Fitting a minibinder to a charged helical surface

A surface that mixes positive charges with hydrophobic side chains asks two things of a binder. The charges need partners that repay the cost of displacing water, and the hydrophobic groups need neighbors of the right size and shape. Such a site is found on our target, the alpha subunit of phenylalanine--tRNA ligase from Hymenobacter.

The target sequence, possibly a single domain of the protein, is: MAEEAKERTLLQRVLDTLPRNHTVLKDAQQALAAKGTEVTRGALYEVIKGRSKKPELMEAILDAAEATKARTAALEARAQKLADQ

The starting binder, a helical miniprotein of 93 residues, is: SIEEDVRSVERDFDFFVLPNPVEEPEVAKDPDVLKALKEMRRDAREARRRLLRLGAGDEEYRRLLRRIDRLYDRIERAIRRLKRARREARAAQ

All structures and binding outcomes here come from a structure prediction model, and none has been measured. Each round mutates the parent, meaning the best design so far, and is compared with it.

At the outset, the binder's first helix lies against target Arg8, Leu15 and Arg20, a loop reaches target Thr40 and Gly42, and the third helix faces target Tyr45 and Arg51.

Round 1 mutates leucine 18 to tyrosine and glutamate 24 to aspartate. Computed binding is essentially unchanged. In the loop after the first helix, Leu18 only grazes target Arg20, whereas the larger tyrosine rests on target Asn21 and Thr23. Neither acid at position 24 holds a steady contact. The new packing brings no evident advantage, and the parent stays.

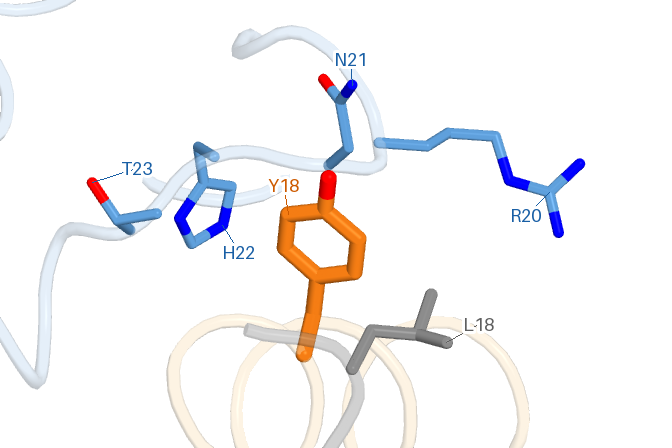
Leucine 18 to tyrosine near target Arg20, Asn21 and Thr23, with the old side chain gray, the new one orange and target residues blue. In every panel, a dashed line is a polar contact in that particular model; the text counts only contacts that most of the models share.

Round 2 changes glutamate 4 to alanine and aspartate 32 to glycine. Predicted affinity rises. Position 4, in the first helix, makes no lasting contact either way. Asp32, in the third helix, lies against target Gly42 but also near the like charge of target Glu46. Glycine removes that charge and only brushes Gly42. Relief of repulsion plausibly outweighs the loss of a hydrogen bond from binder Asp30 to target Thr40, although the mutations are not tested separately. Both are carried forward.

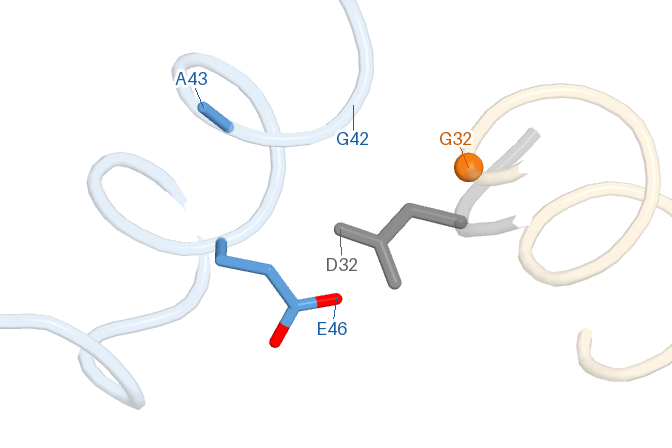
Aspartate 32 to glycine beside target Gly42, Ala43 and Glu46.

Round 3 takes glutamate 24 to methionine and aspartate 30 to glutamate, and computed binding goes down. Asp30, in the loop before the third helix, sits against target Thr40 and hydrogen bonds to the backbone of target Arg41 and Gly42. The longer glutamate keeps the Arg41 bond and reaches target Gln29, but lets go of Thr40 and Gly42, suggesting that length matters as well as charge. Met24 also gives up a faint contact with target Lys26 and Arg41. Neither mutation is kept.

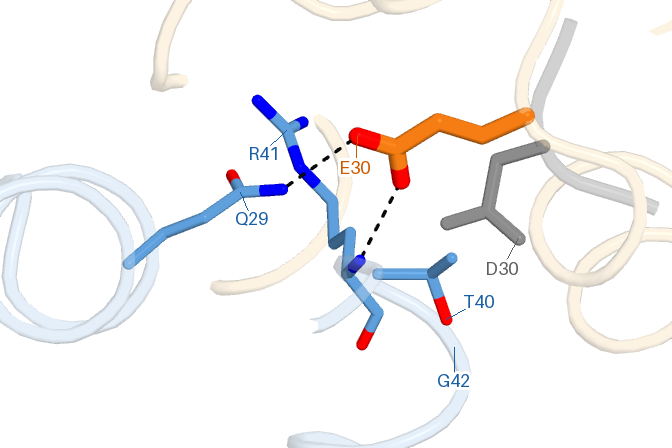
Aspartate 30 to glutamate among target Gln29, Thr40, Arg41 and Gly42.

In round 4, glutamate 26 to valine with glutamate 39 to tyrosine is predicted to be severely damaging. The model cannot place this variant reliably, so we can only reason from the parent. There, Glu26 in the second helix just skims target Gln29, while Glu39 in the third forms a salt bridge with target Arg51. Losing that ion pair is the likelier culprit, though the valine may contribute. The parent stands.

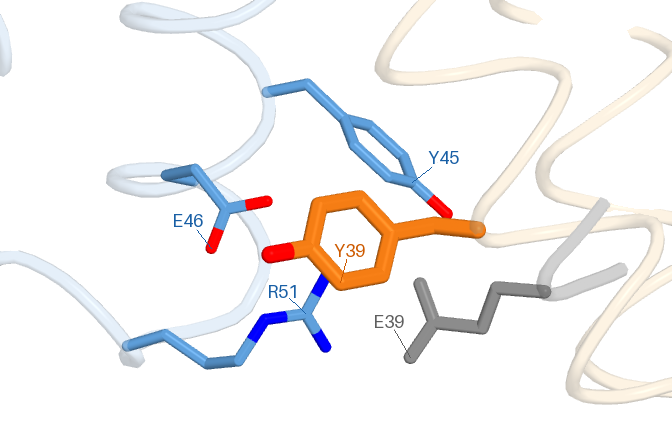
Glutamate 39 to tyrosine near target Tyr45, Glu46 and Arg51.

Round 5 combines serine 8 to methionine with proline 19 to serine. Predicted affinity falls sharply. Ser8, in the first helix, hydrogen bonds to target Arg8 through both side chain and backbone, while methionine hardly meets it. In the loop, Ser19 trades proline's packing on target His22 and Thr23 for a hydrogen bond to the His22 backbone. Binder Phe15 and Phe16 also lose touch with target Ile48 and Arg41, respectively, as though the helix has shifted. The pair is dropped.

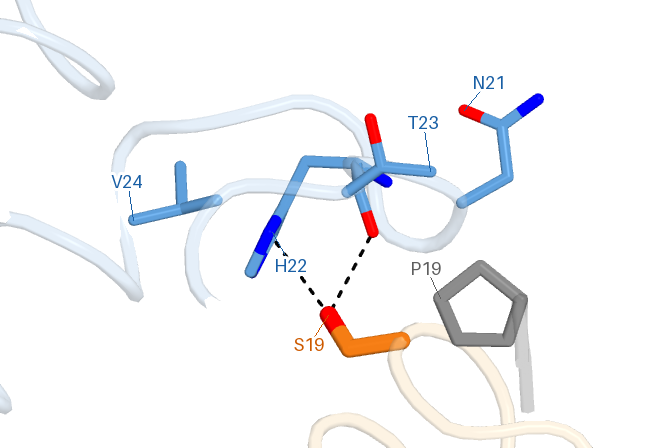
Proline 19 to serine alongside target Asn21, His22, Thr23 and Val24.

Round 6 brings aspartate 30 to arginine and arginine 74 to valine. The combination is computed to be highly unfavorable, and the parent is retained. No dependable bound structure emerges. Arg74, in the fourth helix, has no steady contact in the parent, so suspicion falls on position 30. Arginine cannot accept hydrogen bonds from backbone amides as aspartate does, and it would put a positive charge beside target Arg41.

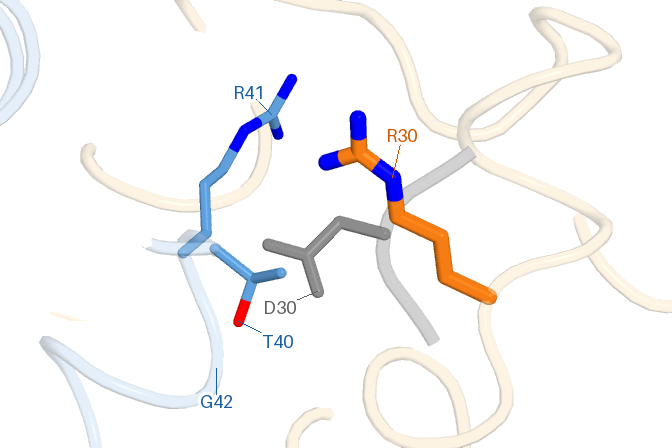
Aspartate 30 to arginine by target Thr40, Arg41 and Gly42.

Round 7 mutates phenylalanine 16 to leucine, and computed binding goes up. The phenyl ring, near the end of the first helix, touches target Leu25, Arg41 and Tyr45. Leucine keeps only Tyr45, while binder Glu26 gains a salt bridge to Arg41. Perhaps the smaller side chain preserves the useful packing and frees the arginine to find a charged partner. Leu16 joins the parent.

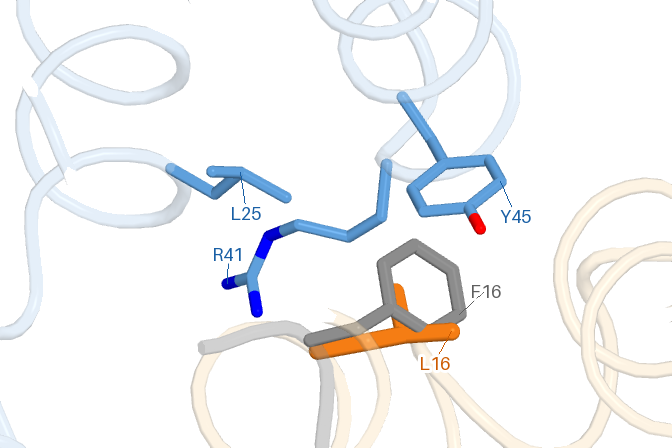
Phenylalanine 16 to leucine with target Leu25, Arg41 and Tyr45.

Round 8 pairs serine 8 to leucine with glutamate 39 to asparagine. Computed binding goes down steeply, and the placement on the target becomes uncertain. Leucine has no hydroxyl to offer target Arg8, and the shorter, neutral asparagine cannot form a salt bridge with target Arg51. Either loss might explain the result, and neither mutation is adopted.

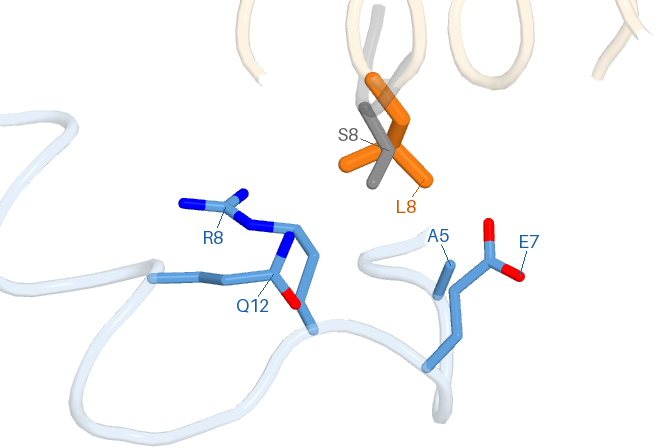
Serine 8 to leucine near target Ala5, Glu7, Arg8 and Gln12.

In round 9, aspartate 12 to valine and phenylalanine 15 to tyrosine are together predicted to be very damaging. Both sit in the first helix. Asp12 forms salt bridges with target Arg8 and Lys49 and a hydrogen bond with target Gln12, all of which valine exchanges for packing on target Tyr45. Tyr15 keeps target Leu15 and His22 but loses Leu25, Tyr45 and Ile48. Binder Ser8 also loses a hydrogen bond to Arg8, and binder Arg11 approaches the like charge of target Arg20. New hydrogen bonds from binder Leu16 and Glu39 apparently cannot compensate, and the parent remains.

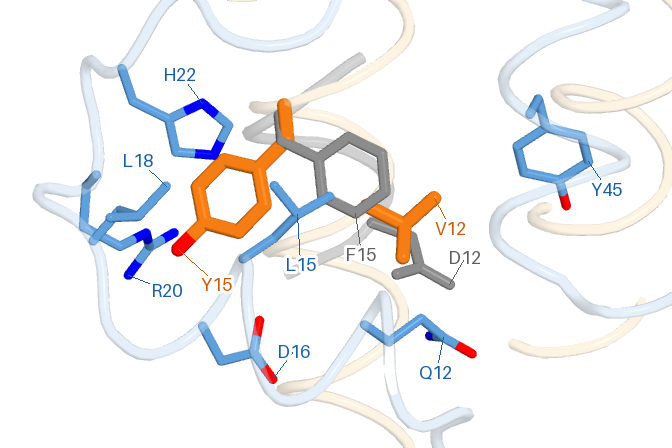
Phenylalanine 15 to tyrosine and aspartate 12 to valine, with target Gln12, Leu15, His22 and Tyr45 among the residues shown.

Round 10 changes phenylalanine 15 to isoleucine, which is predicted to be tolerated, with no clear gain or loss. Isoleucine holds target Leu15 and Leu25 but gives up His22, Tyr45 and Ile48. Meanwhile binder Asp12 settles against Tyr45, and the backbone of binder Leu16 hydrogen bonds to target Arg41. The aromatic ring thus seems dispensable, which points toward Asp12 or the added hydroxyl as the trouble in round 9. The parent keeps Phe15.

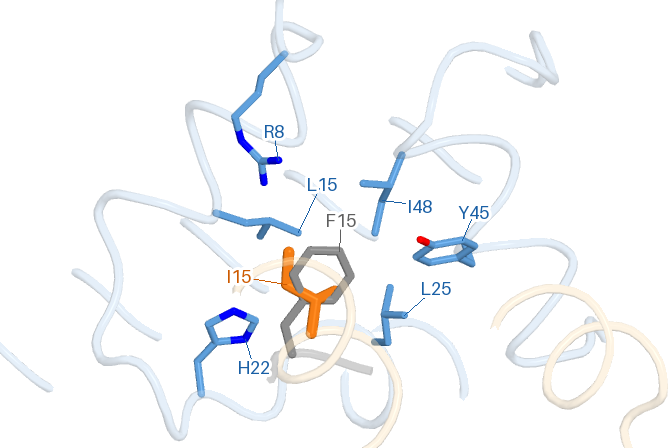
Phenylalanine 15 to isoleucine amid target Leu15, His22, Leu25, Tyr45 and Ile48.

Round 11 takes isoleucine 2 to phenylalanine and glycine 32 to threonine. Predicted affinity falls. Position 2 stays clear of the target, while threonine presses on target Gly42 and Glu46, where glycine makes almost no contact. Around target Arg41, binder Leu16 and Asn20 gain contacts, but the Glu26 salt bridge and the Asp30 hydrogen bond disappear. Bulk at position 32 may nudge the neighboring loop out of place. The variant is set aside.

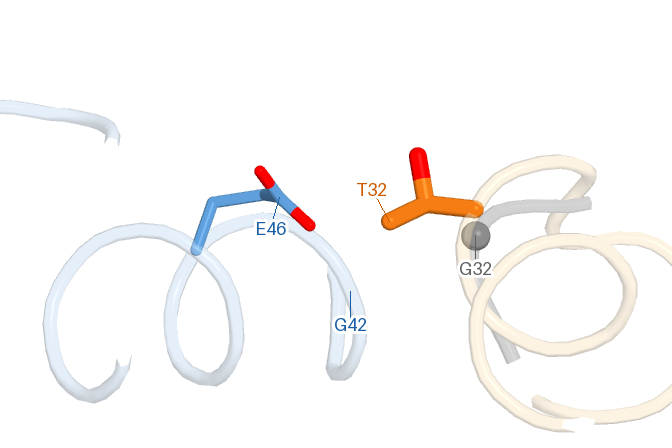
Glycine 32 to threonine against target Gly42 and Glu46.

With aspartate 14 to proline and aspartate 30 to asparagine in round 12, computed binding goes far down. The model finds no convincing arrangement of the complex. Proline removes the salt bridge from Asp14 to target Arg20 and probably distorts the first helix. Asparagine matches the size of Asp30 but lacks its charge, and may hold the backbone of target Arg41 and Gly42 less well. The effects cannot be separated, and the parent is unchanged.

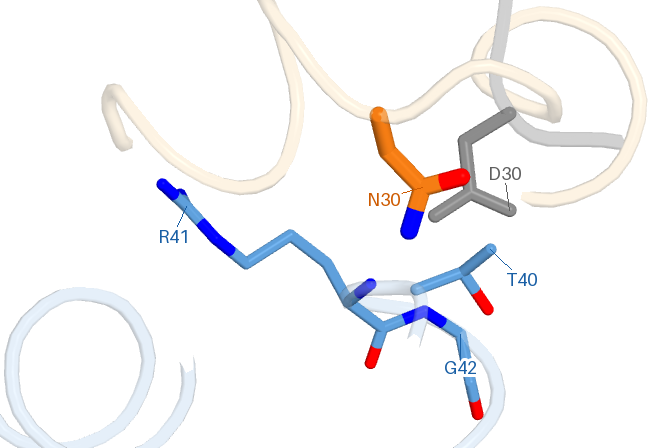
Aspartate 30 to asparagine near target Thr40, Arg41 and Gly42, with the variant laid onto the parent's pose.

Round 13 mutates glutamate 39 to isoleucine, which is computed to be unfavorable. The salt bridge to target Arg51 vanishes, and isoleucine finds no steady contact in its place. As the only mutation, it directly supports a role for the acid, in keeping with rounds 4 and 8. Glu39 stays.

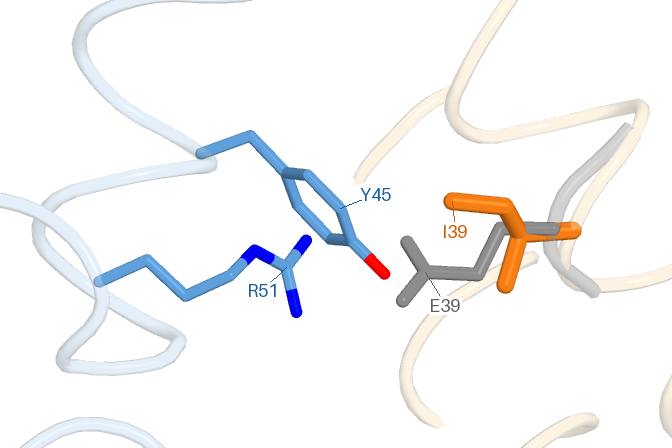
Glutamate 39 to isoleucine near target Tyr45 and Arg51.

Round 14 combines phenylalanine 15 to isoleucine with proline 19 to glycine. The pair is predicted to be advantageous. Of the ring's contacts, Ile15 retains only target Leu15. Gly19 replaces packing on target Thr23 with light contact along Asn21, His22 and Thr23. Binder Leu18 now lies on target Arg20, binder Asn20 hydrogen bonds to the backbone of target Lys26, and binder Val27 rests on target Arg41, although the Glu26 salt bridge is lost. Since Ile15 alone makes little difference on this parent, the gain probably comes from glycine letting the loop resettle, by itself or together with Ile15. Both enter the parent.

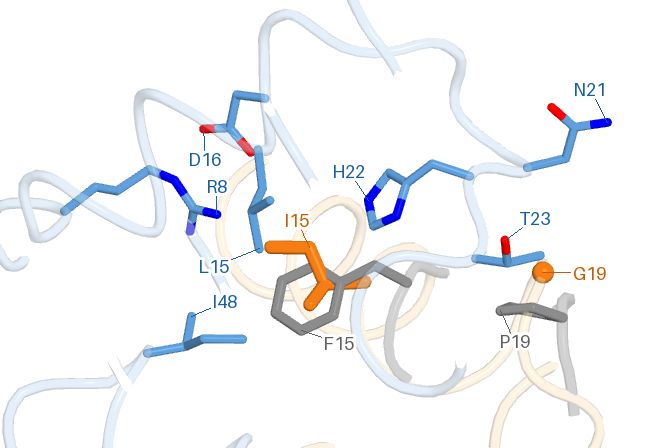
Phenylalanine 15 to isoleucine and proline 19 to glycine, with target Leu15, Asn21, His22 and Thr23 among the residues shown.

In round 15, serine 8 to lysine accompanies methionine 40 to tyrosine. Predicted affinity falls a long way, and no trustworthy complex is produced. Lysine would replace the hydroxyl that bonds to target Arg8 with a repelling charge. In the third helix, a rigid tyrosine may not fit where flexible Met40 lies against target Tyr45. Either could be responsible, and both are discarded.

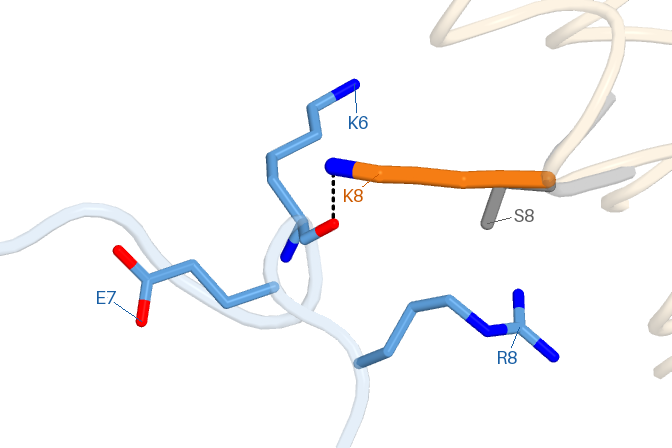
Serine 8 to lysine beside target Lys6, Glu7 and Arg8.

Round 16 changes aspartate 5 to glutamate. Computed binding holds about level. Early in the first helix, Asp5 only brushes target Ala5 and Lys6. Glutamate reaches far enough to lie on Ala5 but forms no salt bridge, and the parent is kept.

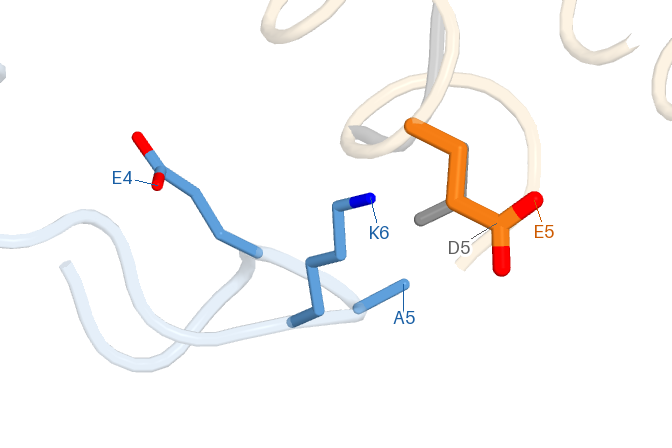
Aspartate 5 to glutamate near target Glu4, Ala5 and Lys6.

Round 17 mutates aspartate 5 to isoleucine, and predicted affinity scarcely moves. Isoleucine swaps the faint contacts with target Ala5 and Lys6 for an equally faint one with target Glu3. Since acidic and hydrophobic side chains fare alike, this edge position seems to contribute little. Asp5 remains.

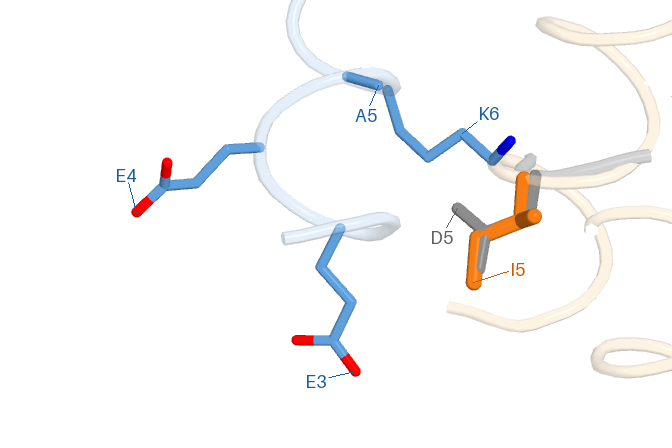
Aspartate 5 to isoleucine near target Glu3, Glu4, Ala5 and Lys6.

The best design overall comes from round 14 and carries Ala4, Ile15, Leu16, Gly19 and Gly32. Its interface is modelled with confidence, and its predicted binding is far better than that of the start.

Its sequence is: SIEADVRSVERDFDILVLGNPVEEPEVAKDPGVLKALKEMRRDAREARRRLLRLGAGDEEYRRLLRRIDRLYDRIERAIRRLKRARREARAAQ

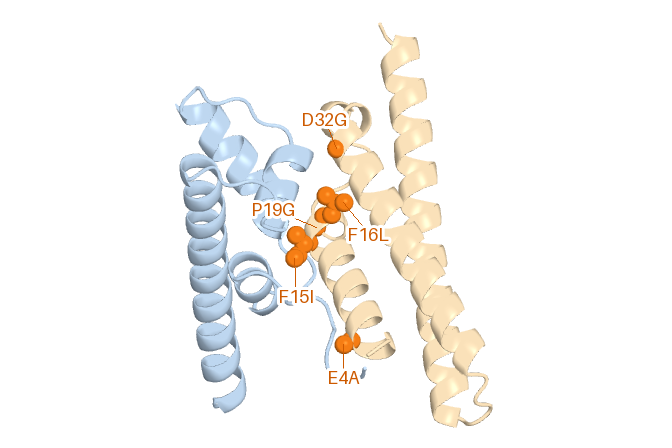
The final complex, with the target pale blue, the binder pale orange and the side chains that differ from the start as orange spheres.

For this target, the predictions favor acids placed against its positive charges. Binder Glu39 pairs with target Arg51, Asp12 with Arg8 and Lys49, Asp14 with Arg20 and, in the best design, Glu24 with Lys26 and Arg41. They also favor short polar side chains where geometry is tight, with binder Ser8 at target Arg8 and binder Asp30 at the backbone of target Arg41 and Gly42. Among these positions only Glu39 is tested alone, so the case for the others is less direct.

The hydrophobic contacts are well served by aliphatic side chains, with binder Ile15 on target Leu15 and binder Leu16, Ala36 and Met40 around target Tyr45. Leucine is favored over phenylalanine at binder position 16, and glycine appears to suit 19 and 32, while position 5 accepts varied chemistry. The predictions argue against removing the paired acids, enlarging Ser8 or Asp30, and putting bulk or negative charge beside target Gly42 and Glu46 at binder position 32.